# A nanobody against a glutathione-specific gamma-glutamylcyclotransferase

The target, from a Paracoccaceae bacterium: MNKSYFFGYGSLVNIHTHSYLPYEKANIAGWRRKWCYTKFRDTPFLSAHFVDHGQISGLIALVPNNDWSALDERENGYDRTKIPFYSDNNDGISEIQIYHVPDRNLSNYRSKKGIILSYLDCVIKGYLKQFGEEGVADFFETTDGWNCKIFNDRLNPIYPRHVELSPYERSLVDYYLKRAKKK

The starting nanobody: QVQLVESGGGLVQAGGSLRLSCAASGRTSGTYAMGWFRQAQGKEREFVATIDLGGGRTYYTNSVKGRFTISRDDATNTVYLQMNSLKPEDTAIYYCAAIRSMLFVSGSIYPNPVYWGQGTQVTVSS

Predicted complex (target, then binder):
């Protein structure tokens, strides 16, 4: 049986942004998240890339019937790549793919807007739900590229899958973001 | 770029021990986790053990836990598999592998081996 999964490490961890089932918590060694600028927007994309001692938490979820078309459209500007693996387990996972910004789409142009805060809010709410506050702290520790500007669009969110935050959730994002930017 | 050469296989009685070695050419410290896989005749190659970059964490398939120990010596670029309390079911060709990444899901490990050795035969007689 050929079951294809994605590995999500950003907004795909927020299960309210999609309906892919089943999903499970996962960790992948050899990878880190990184904010990077692209040719497409004035705001950075959250990407992932291979690094020696990296490890990131996220979710895997089934792509029904190996039909990636909707997910590819959602992740426009990214490529997906298979994480080739050898498995002696009989759990039915035959393929796992991860979205990343390919080198051809990268730009050295630095946006005046910076990271879309409504996007980060969506991501962190997802991590909080799946991994708790410790998982949120880990997200910031395992993501590179925090030395860019922040575009605070909370009053008029521009991220299509923006979410409402409780006062607690808002304070959590603000606290860790402030710490990450000082490093 | 990385070449892996296994040694230390052979014939051993059930209950006995063997130590496999894997000499790597090139530097694997800080770049690859390392692992052992095995393939019995007529079966698919299966994961046996991995050791993380820097040697801090080890992982084993259930059938070898408590009997097998993986270790690495980064100064000599060598990975070892100490196999104790051997059983006839452990008979296989054992392969060393360099692992670029590992996915962990619900206690299962999905290593991404990118370089393989040619293997060393281990035969456990009853």
């Amino acid at each position: 049986m050929n079951k294809s999964y994605f590995f999500g490490y950003g907004s795909l961890v927020n299960i309210h942004t999609h309906s892919y089932l089943p999903y499970e918590k996962a960790n992948i060694a050899g990878w880190r998240r990184k904010w990077c600028y692209t040719k497409f927007r004035d705001t950075p994309f959250l990407s992932a890339h291979f690094v020696d001692h990296g490890q990131i938490s996220g979710l895997i979820a089934l792509v029904p019937n190996n039909d990636w078309s909707a997910l590819d459209e959602r992740e426009n500007g990214y490529d997906r790549t298979k994480i080739p693996f050898y498995s002696d387990n009989n759990d039915g996972i035959s393929e796992i793919q991860i979205y990343h910004v390919p080198d051809r789409n990268l730009s050295n142009y630095r946006s005046k807007k910076g990271i879309i805060l409504s996007y980060l809010d969506c991501v962190i709410k997802g991590y909080l739900k799946q991994f708790g506050e410790e998982g949120v702290a880990d997200f910031f520790e395992t993501t590179d590229g925090w030395n860019c500007k922040i575009f605070n669009d909370r009053l008029n969110p521009i991220y299509p899958r923006h979410v409402e935050l409780s006062p607690y959730e808002r304070s959590l994002v603000d606290y860790y973001l402030k710490r990450a930017k000082k490093k | 770029q990385v070449q892996l050469v296994e040694s230390g296989g052979g014939l051993v009685q059930a209950g006995g021990s063997l130590r496999l070695s894997c000499a790597a050419s090139g530097r694997t410290s800080g770049t690859y986790a390392m692992g052992w896989f095995r393939q019995a005749q007529g079966k698919e190659r299966e994961f046996v053990a991995t050791i993380d970059l820097g040697g801090g964490r080890t992982y084993y398939t259930n059938s070898v836990k408590g009997r097998f120990t993986i270790s690495r010596d980064d100064a000599t670029n060598t990975v070892y598999l100490q196999m104790n309390s051997l059983k006839p079911e452990d008979t296989a060709i054992y392969y060393c592998a360099a692992i670029r990444s590992m996915l962990f899901v619900s206690g299962s490990i999905y290593p991404n081996p990118v370089y393989w050795g040619q293997g060393t035969q281990v035969t456990v007689s009853s």

The site combined target strand residues, including Glu24, Asn27, Ile28 and Ala29, with a loop containing Phe85, Tyr86, Ser87 and Asp88. The nanobody reached it mainly through CDR3, while framework residues Phe37 and Arg45 rested on the target's Tyr86. Numbering here is sequential along each chain and follows no antibody scheme.

Every structure and every effect on binding that we will discuss was computed, and none was measured. Each candidate was made from, and compared with, the best design at that point, which we will call the parent sequence.

## CDR3 beside the target's Pro84 and Tyr86

We began with Asn112Leu in CDR3, and the modelled interface deteriorated sharply. The asparagine had packed against the target's Pro84, whereas with leucine the nanobody could not be placed reliably at all. Leucine is similar in size but lacks the polar amide, so a need for hydrogen bonding here is one possible explanation. The starting design was kept.

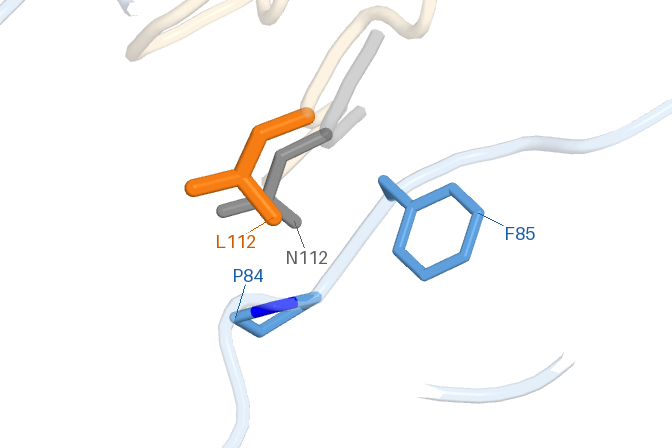
Asn112Leu beside the target's Pro84 and Phe85, with the old side chain in gray, the new one in orange and target residues in blue. Only one of the repeated predictions is pictured each time, with dashes for its possible hydrogen bonds; the text follows the consensus of the predictions, so the two can differ.

Next door, Pro111Ala outperformed the parent sequence in silico. Both residues made a backbone hydrogen bond with the target's Tyr86. Elsewhere, the binder's Ser101 gained a hydrogen bond to Trp31, and its Glu46 no longer sat near the like-charged Asp88, although Tyr110 lost a bond to the target's Asp91. Releasing the proline's rigid ring may have let CDR3 settle more comfortably. Ala111 was carried forward.

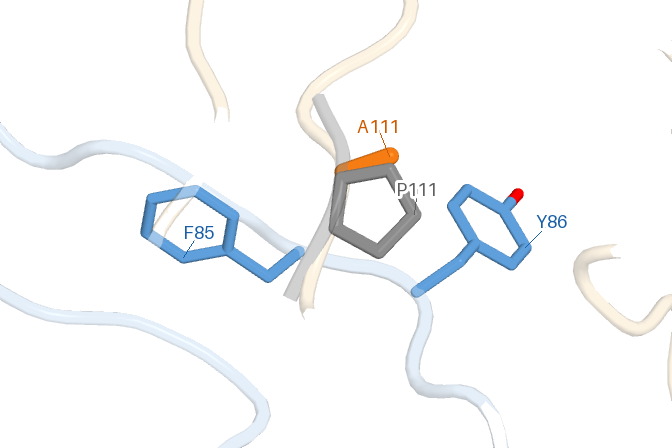
Pro111Ala with the target's Phe85 and Tyr86.

## CDR3 around the target's Ala29 and Trp31

The predicted effect of Met102Tyr was negative, and the substitution was dropped. Tyrosine preserved the methionine's backbone hydrogen bond with the target's Ala29 and added packing on that residue. However, the binder's neighbouring Ser101 lost its bond to Trp31. The ring may have gained its contact by disturbing the loop around it.

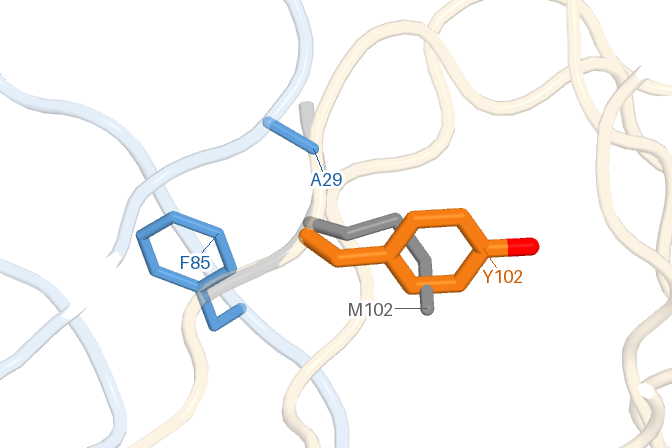
Met102Tyr near the target's Ala29 and Phe85.

A candidate combining Ser101Thr and Val114Ile scored above the parent sequence. Serine had touched the target's Ile28 and hydrogen-bonded to Trp31. Threonine did both and also packed on Trp31, Ile83 and Phe85, as one might expect from adding a methyl group among hydrophobic neighbours while keeping the hydroxyl. Neither residue at 114 touched the target consistently. The visible change was therefore at 101, but the pair was never separated, so the credit stays shared. Both substitutions entered the parent sequence.

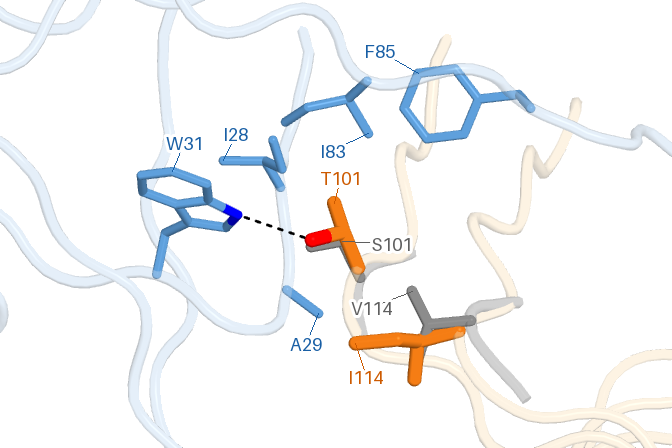
Ser101Thr and Val114Ile, with the target's Ile28, Ala29, Trp31, Ile83 and Phe85.

## CDR3 near the target's Asp88 and Asn89

With Ser108Leu, the nanobody was predicted to bind far worse. The serine had only grazed the target's Asp88 and Asn89, and leucine found no lasting contact. The binder's framework also lost packing, Arg45 from Tyr86 and Phe47 from Asp88. A large nonpolar side chain may have been hard to accommodate beside this polar loop, with effects well beyond its own position. Serine stayed.

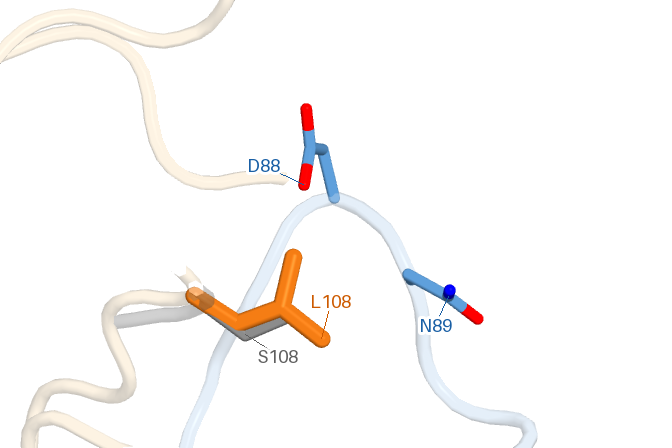
Ser108Leu beside the target's Asp88 and Asn89.

## CDR3 against the target's Trp31 and Phe50

Thr101Asn underperformed in silico and was discarded. Threonine had fitted among the target's Ile28, Trp31, Ile83 and Phe85. Asparagine kept only the packing on Ile83, and traded the hydrogen bond to Trp31 for one to the backbone of Ala29. This largely hydrophobic niche seemed to suit a compact hydroxyl and methyl better than a longer, more polar amide.

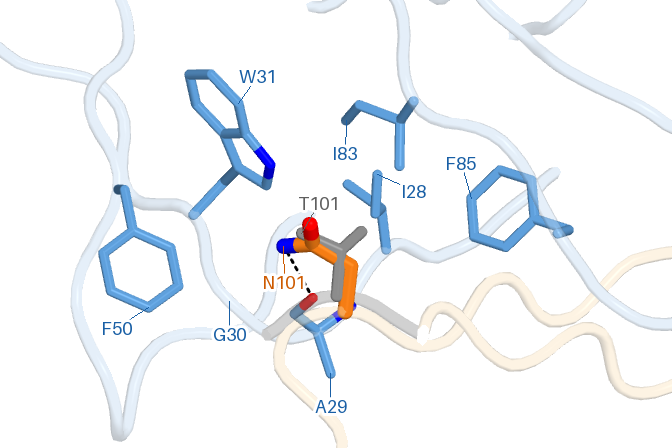
Thr101Asn among the target's Ile28, Ala29, Gly30, Trp31, Phe50, Ile83 and Phe85.

One position earlier, Arg100Tyr had a strongly negative predicted effect. Arginine had lain against the target's Phe50, an arrangement that can pair a positive charge with an aromatic face. With tyrosine, no dependable binding arrangement emerged. The arginine's charge or its flexible reach may have mattered, though we cannot tell which. The parent sequence kept Arg100.

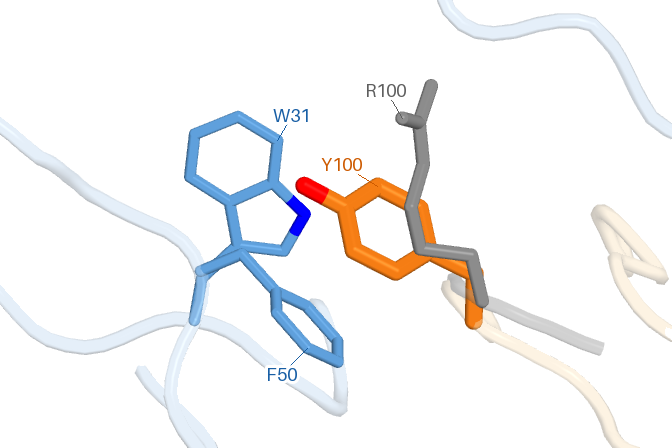
Arg100Tyr with the target's Trp31 and Phe50.

## CDR3 contacts with the target's Asp88 and Ala29

Together, Ser108Thr and Ile109Ala scored about level with the parent sequence. Isoleucine had packed on the target's Asp88 and hydrogen-bonded to it through its backbone, while serine had brushed Asp88 and Asn89. Neither replacement held a steady contact with the target, which suggested that these interactions contributed little. Threonine, small and polar like serine, was tolerated at 108 in this pairing where leucine alone had not been. Neither substitution was adopted.

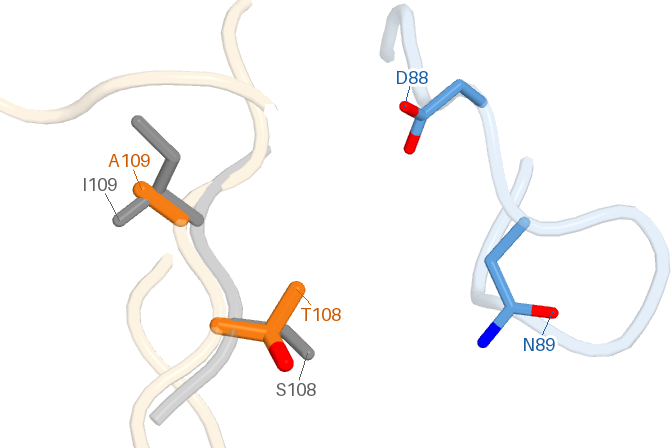
Ser108Thr and Ile109Ala near the target's Asp88 and Asn89.

Met102Tyr came up again, now alongside Thr101 and Ile114, and the modelled interface deteriorated. As before, tyrosine kept the backbone bond to the target's Ala29 and added packing there. The binder's Thr61 picked up contacts with Asp88, but its Phe47 lost that residue and Thr101 stopped packing on Trp31. In both backgrounds, then, the ring weakened the link between position 101 and Trp31, a plausible source of the penalty. Methionine remained.

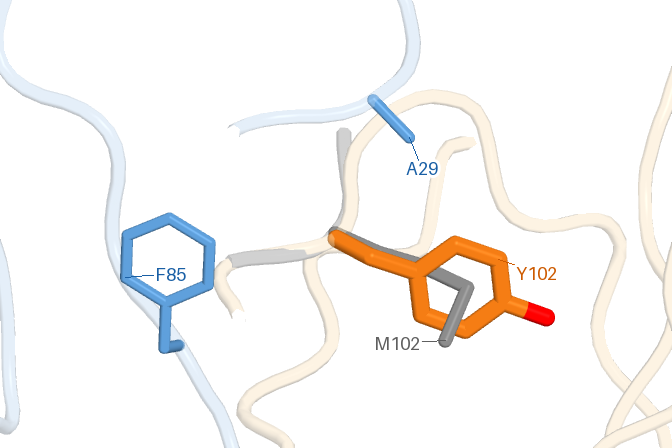
Met102Tyr with the target's Ala29 and Phe85.

## CDR3 along the target's loop from Phe85 to Ile93

Ala111Trp scored below the parent sequence and was set aside. The backbone hydrogen bond with the target's Tyr86 survived, and the indole added packing on Ser87 and Asp88. Meanwhile the binder's Tyr110 lost its bond to the backbone of Ile93, and Thr101 lost packing on Trp31. Alanine had now outscored both proline and tryptophan, suggesting that this position was best served by a small residue that left its neighbours undisturbed.

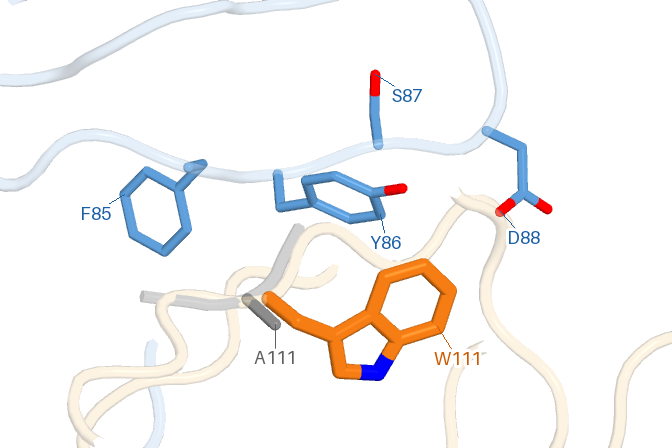
Ala111Trp beside the target's Phe85, Tyr86, Ser87 and Asp88.

On its own, Ile109Ala left predicted binding essentially unchanged. The isoleucine's packing and backbone bonds with the target's Asp88 gave way to fleeting contact with Tyr86, Ser87 and Asp88. Tyr110 also lost its bond to Ile93, while the binder's Val105 gained packing on Ala26 and Ile93, perhaps in compensation. The large side chain at 109 appeared dispensable, but with nothing gained, it stayed.

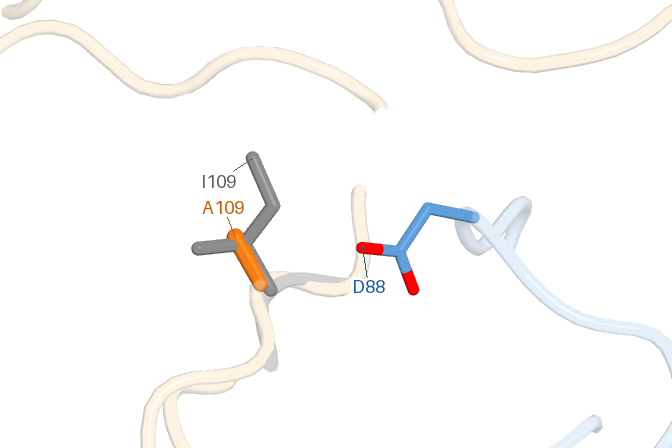
Ile109Ala next to the target's Asp88.

The candidate carrying Tyr110Phe was predicted to bind worse. Tyrosine had packed on the target's Phe85, Ser87, Gly92 and Ile93 and hydrogen-bonded to the backbone of Ile93. Phenylalanine kept only the packing on Phe85 and Ile93. Since the two differ by just a hydroxyl, that group probably helped seat the ring along the loop. Tyrosine was retained.

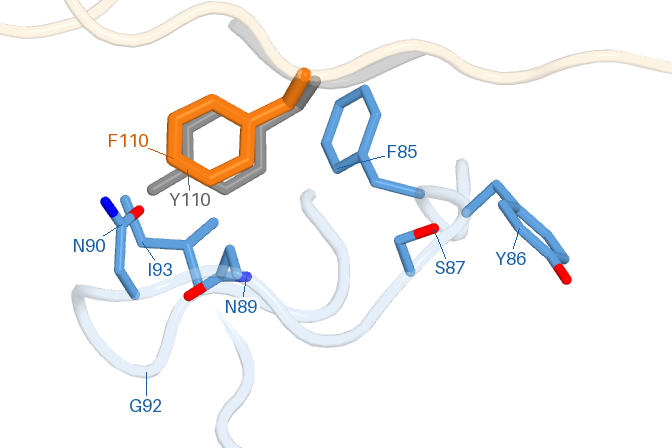
Tyr110Phe with the target's Phe85, Tyr86, Ser87, Asn89, Asn90, Gly92 and Ile93.

## CDR3 on the target's strands

The pair Leu103Val and Phe104Glu had a roughly neutral predicted effect. Leucine had reached the target's Phe7, Phe85 and Ile96, while the shorter valine touched Ile28 and Ile96, still within the hydrophobic patch. Glutamate lost the phenylalanine's packing on Asn27 but kept the backbone hydrogen bond to it. Position 104 may therefore have worked mainly through its main chain, although opposing effects could have cancelled. The pair was not carried forward.

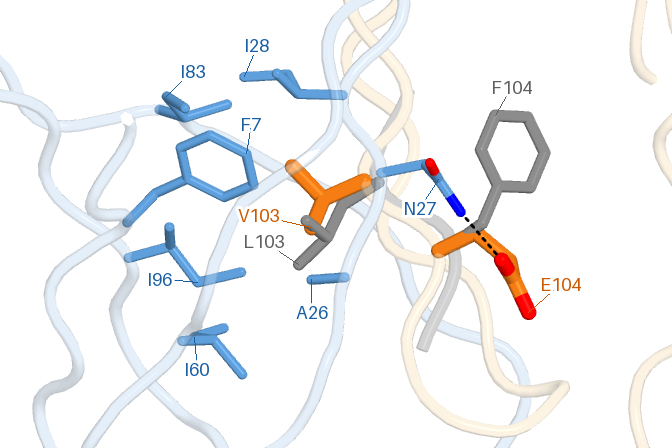
Leu103Val and Phe104Glu with the target's Phe7, Ala26, Asn27, Ile28, Ile60, Ile83 and Ile96.

Val105Ile performed on a par with the parent sequence in silico. Both branched side chains packed on the target's Glu24 and Ile60. There was apparently room for another carbon, but it reached no new partner, and valine stayed in place.

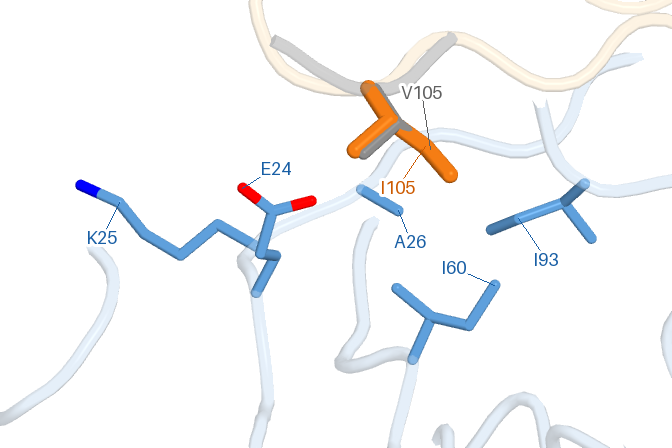
Val105Ile near the target's Glu24, Lys25, Ala26, Ile60 and Ile93.

## CDR3 around the target's Pro84 and Phe85

With Tyr110Val and Asn112Met together, the modelled interface deteriorated severely. Of the tyrosine's contacts, valine kept only the target's Phe85. Asparagine had packed on Ile83, Pro84 and Phe85 and hydrogen-bonded to the backbone of Pro84; methionine packed on Ile28, Ile83 and Phe85 without that bond. The nanobody shifted, and its Arg100 left Phe50. We cannot divide the blame, but each substitution removed a hydrogen bond to the target's backbone at a position that had already proved sensitive. Both were rejected.

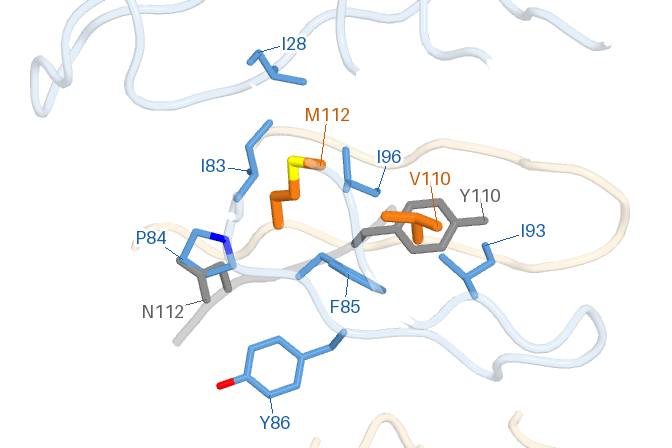
Tyr110Val and Asn112Met with the target's Ile28, Ile83, Pro84, Phe85, Tyr86, Ile93 and Ile96.

## CDR1 beside the target's Asp52

In CDR1, Thr31Ile scored far above the parent sequence. Its own contacts did not explain this, since threonine and isoleucine each made only glancing contact with the target's Asp52. Its neighbours changed, however. The binder's Gly30 gained a backbone hydrogen bond to Asp52, and Tyr32 left Phe50 to pack on the target's Ala29 and Gly30. Isoleucine may have favored a CDR1 shape that presented those neighbours better. The substitution was kept.

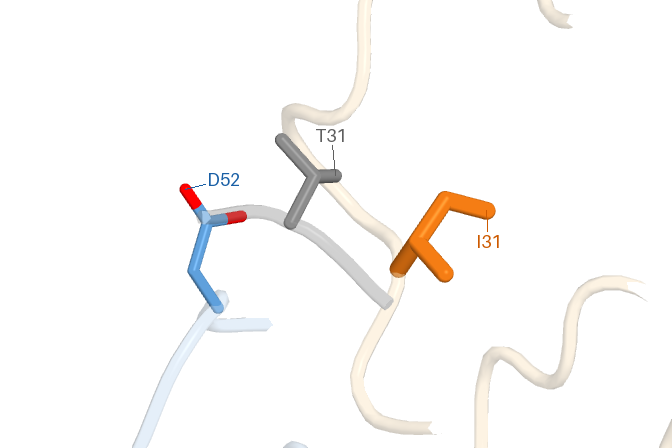
Thr31Ile beside the target's Asp52.

## The whole interface

That candidate was the best overall, carrying Thr31Ile, Ser101Thr, Pro111Ala and Val114Ile. It was predicted to bind far better than the starting nanobody, with a confidently modelled interface.

Its sequence: QVQLVESGGGLVQAGGSLRLSCAASGRTSGIYAMGWFRQAQGKEREFVATIDLGGGRTYYTNSVKGRFTISRDDATNTVYLQMNSLKPEDTAIYYCAAIRTMLFVSGSIYANPIYWGQGTQVTVSS

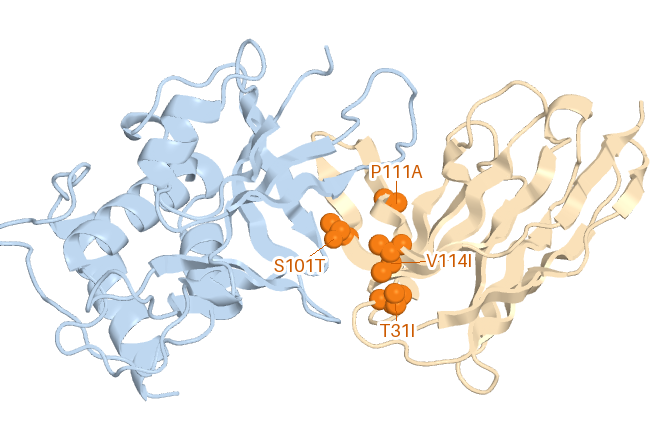
The final complex, with the target in pale blue, the binder in pale orange and the side chains that differ from the start as orange spheres.

So what did this target want? The predictions favored a CDR3 held by backbone hydrogen bonds, from binder positions 102, 104 and 111 to the target's Ala29, Asn27 and Tyr86. Around these, they favored arginine at 100 against Phe50, threonine at 101 against Trp31, and tyrosine at 110 and asparagine at 112, each bonded to the target's backbone. Aliphatic residues at 103 and 105 covered the hydrophobic strand surface, and framework residues helped enclose Tyr86. In CDR1, isoleucine was preferred at 31, with its neighbours making the contacts.

The predictions also favored keeping 111 small and 108 small and polar, while allowing latitude at 109, at 105 and, as a pair, at 103 and 104. They argued against tyrosine at 100 or 102, tryptophan at 111, leucine at 108, asparagine at 101, and nonpolar replacements at 110 or 112. Here, extra packing by a bulky side chain was no advantage in the models when it came at the expense of neighbouring contacts.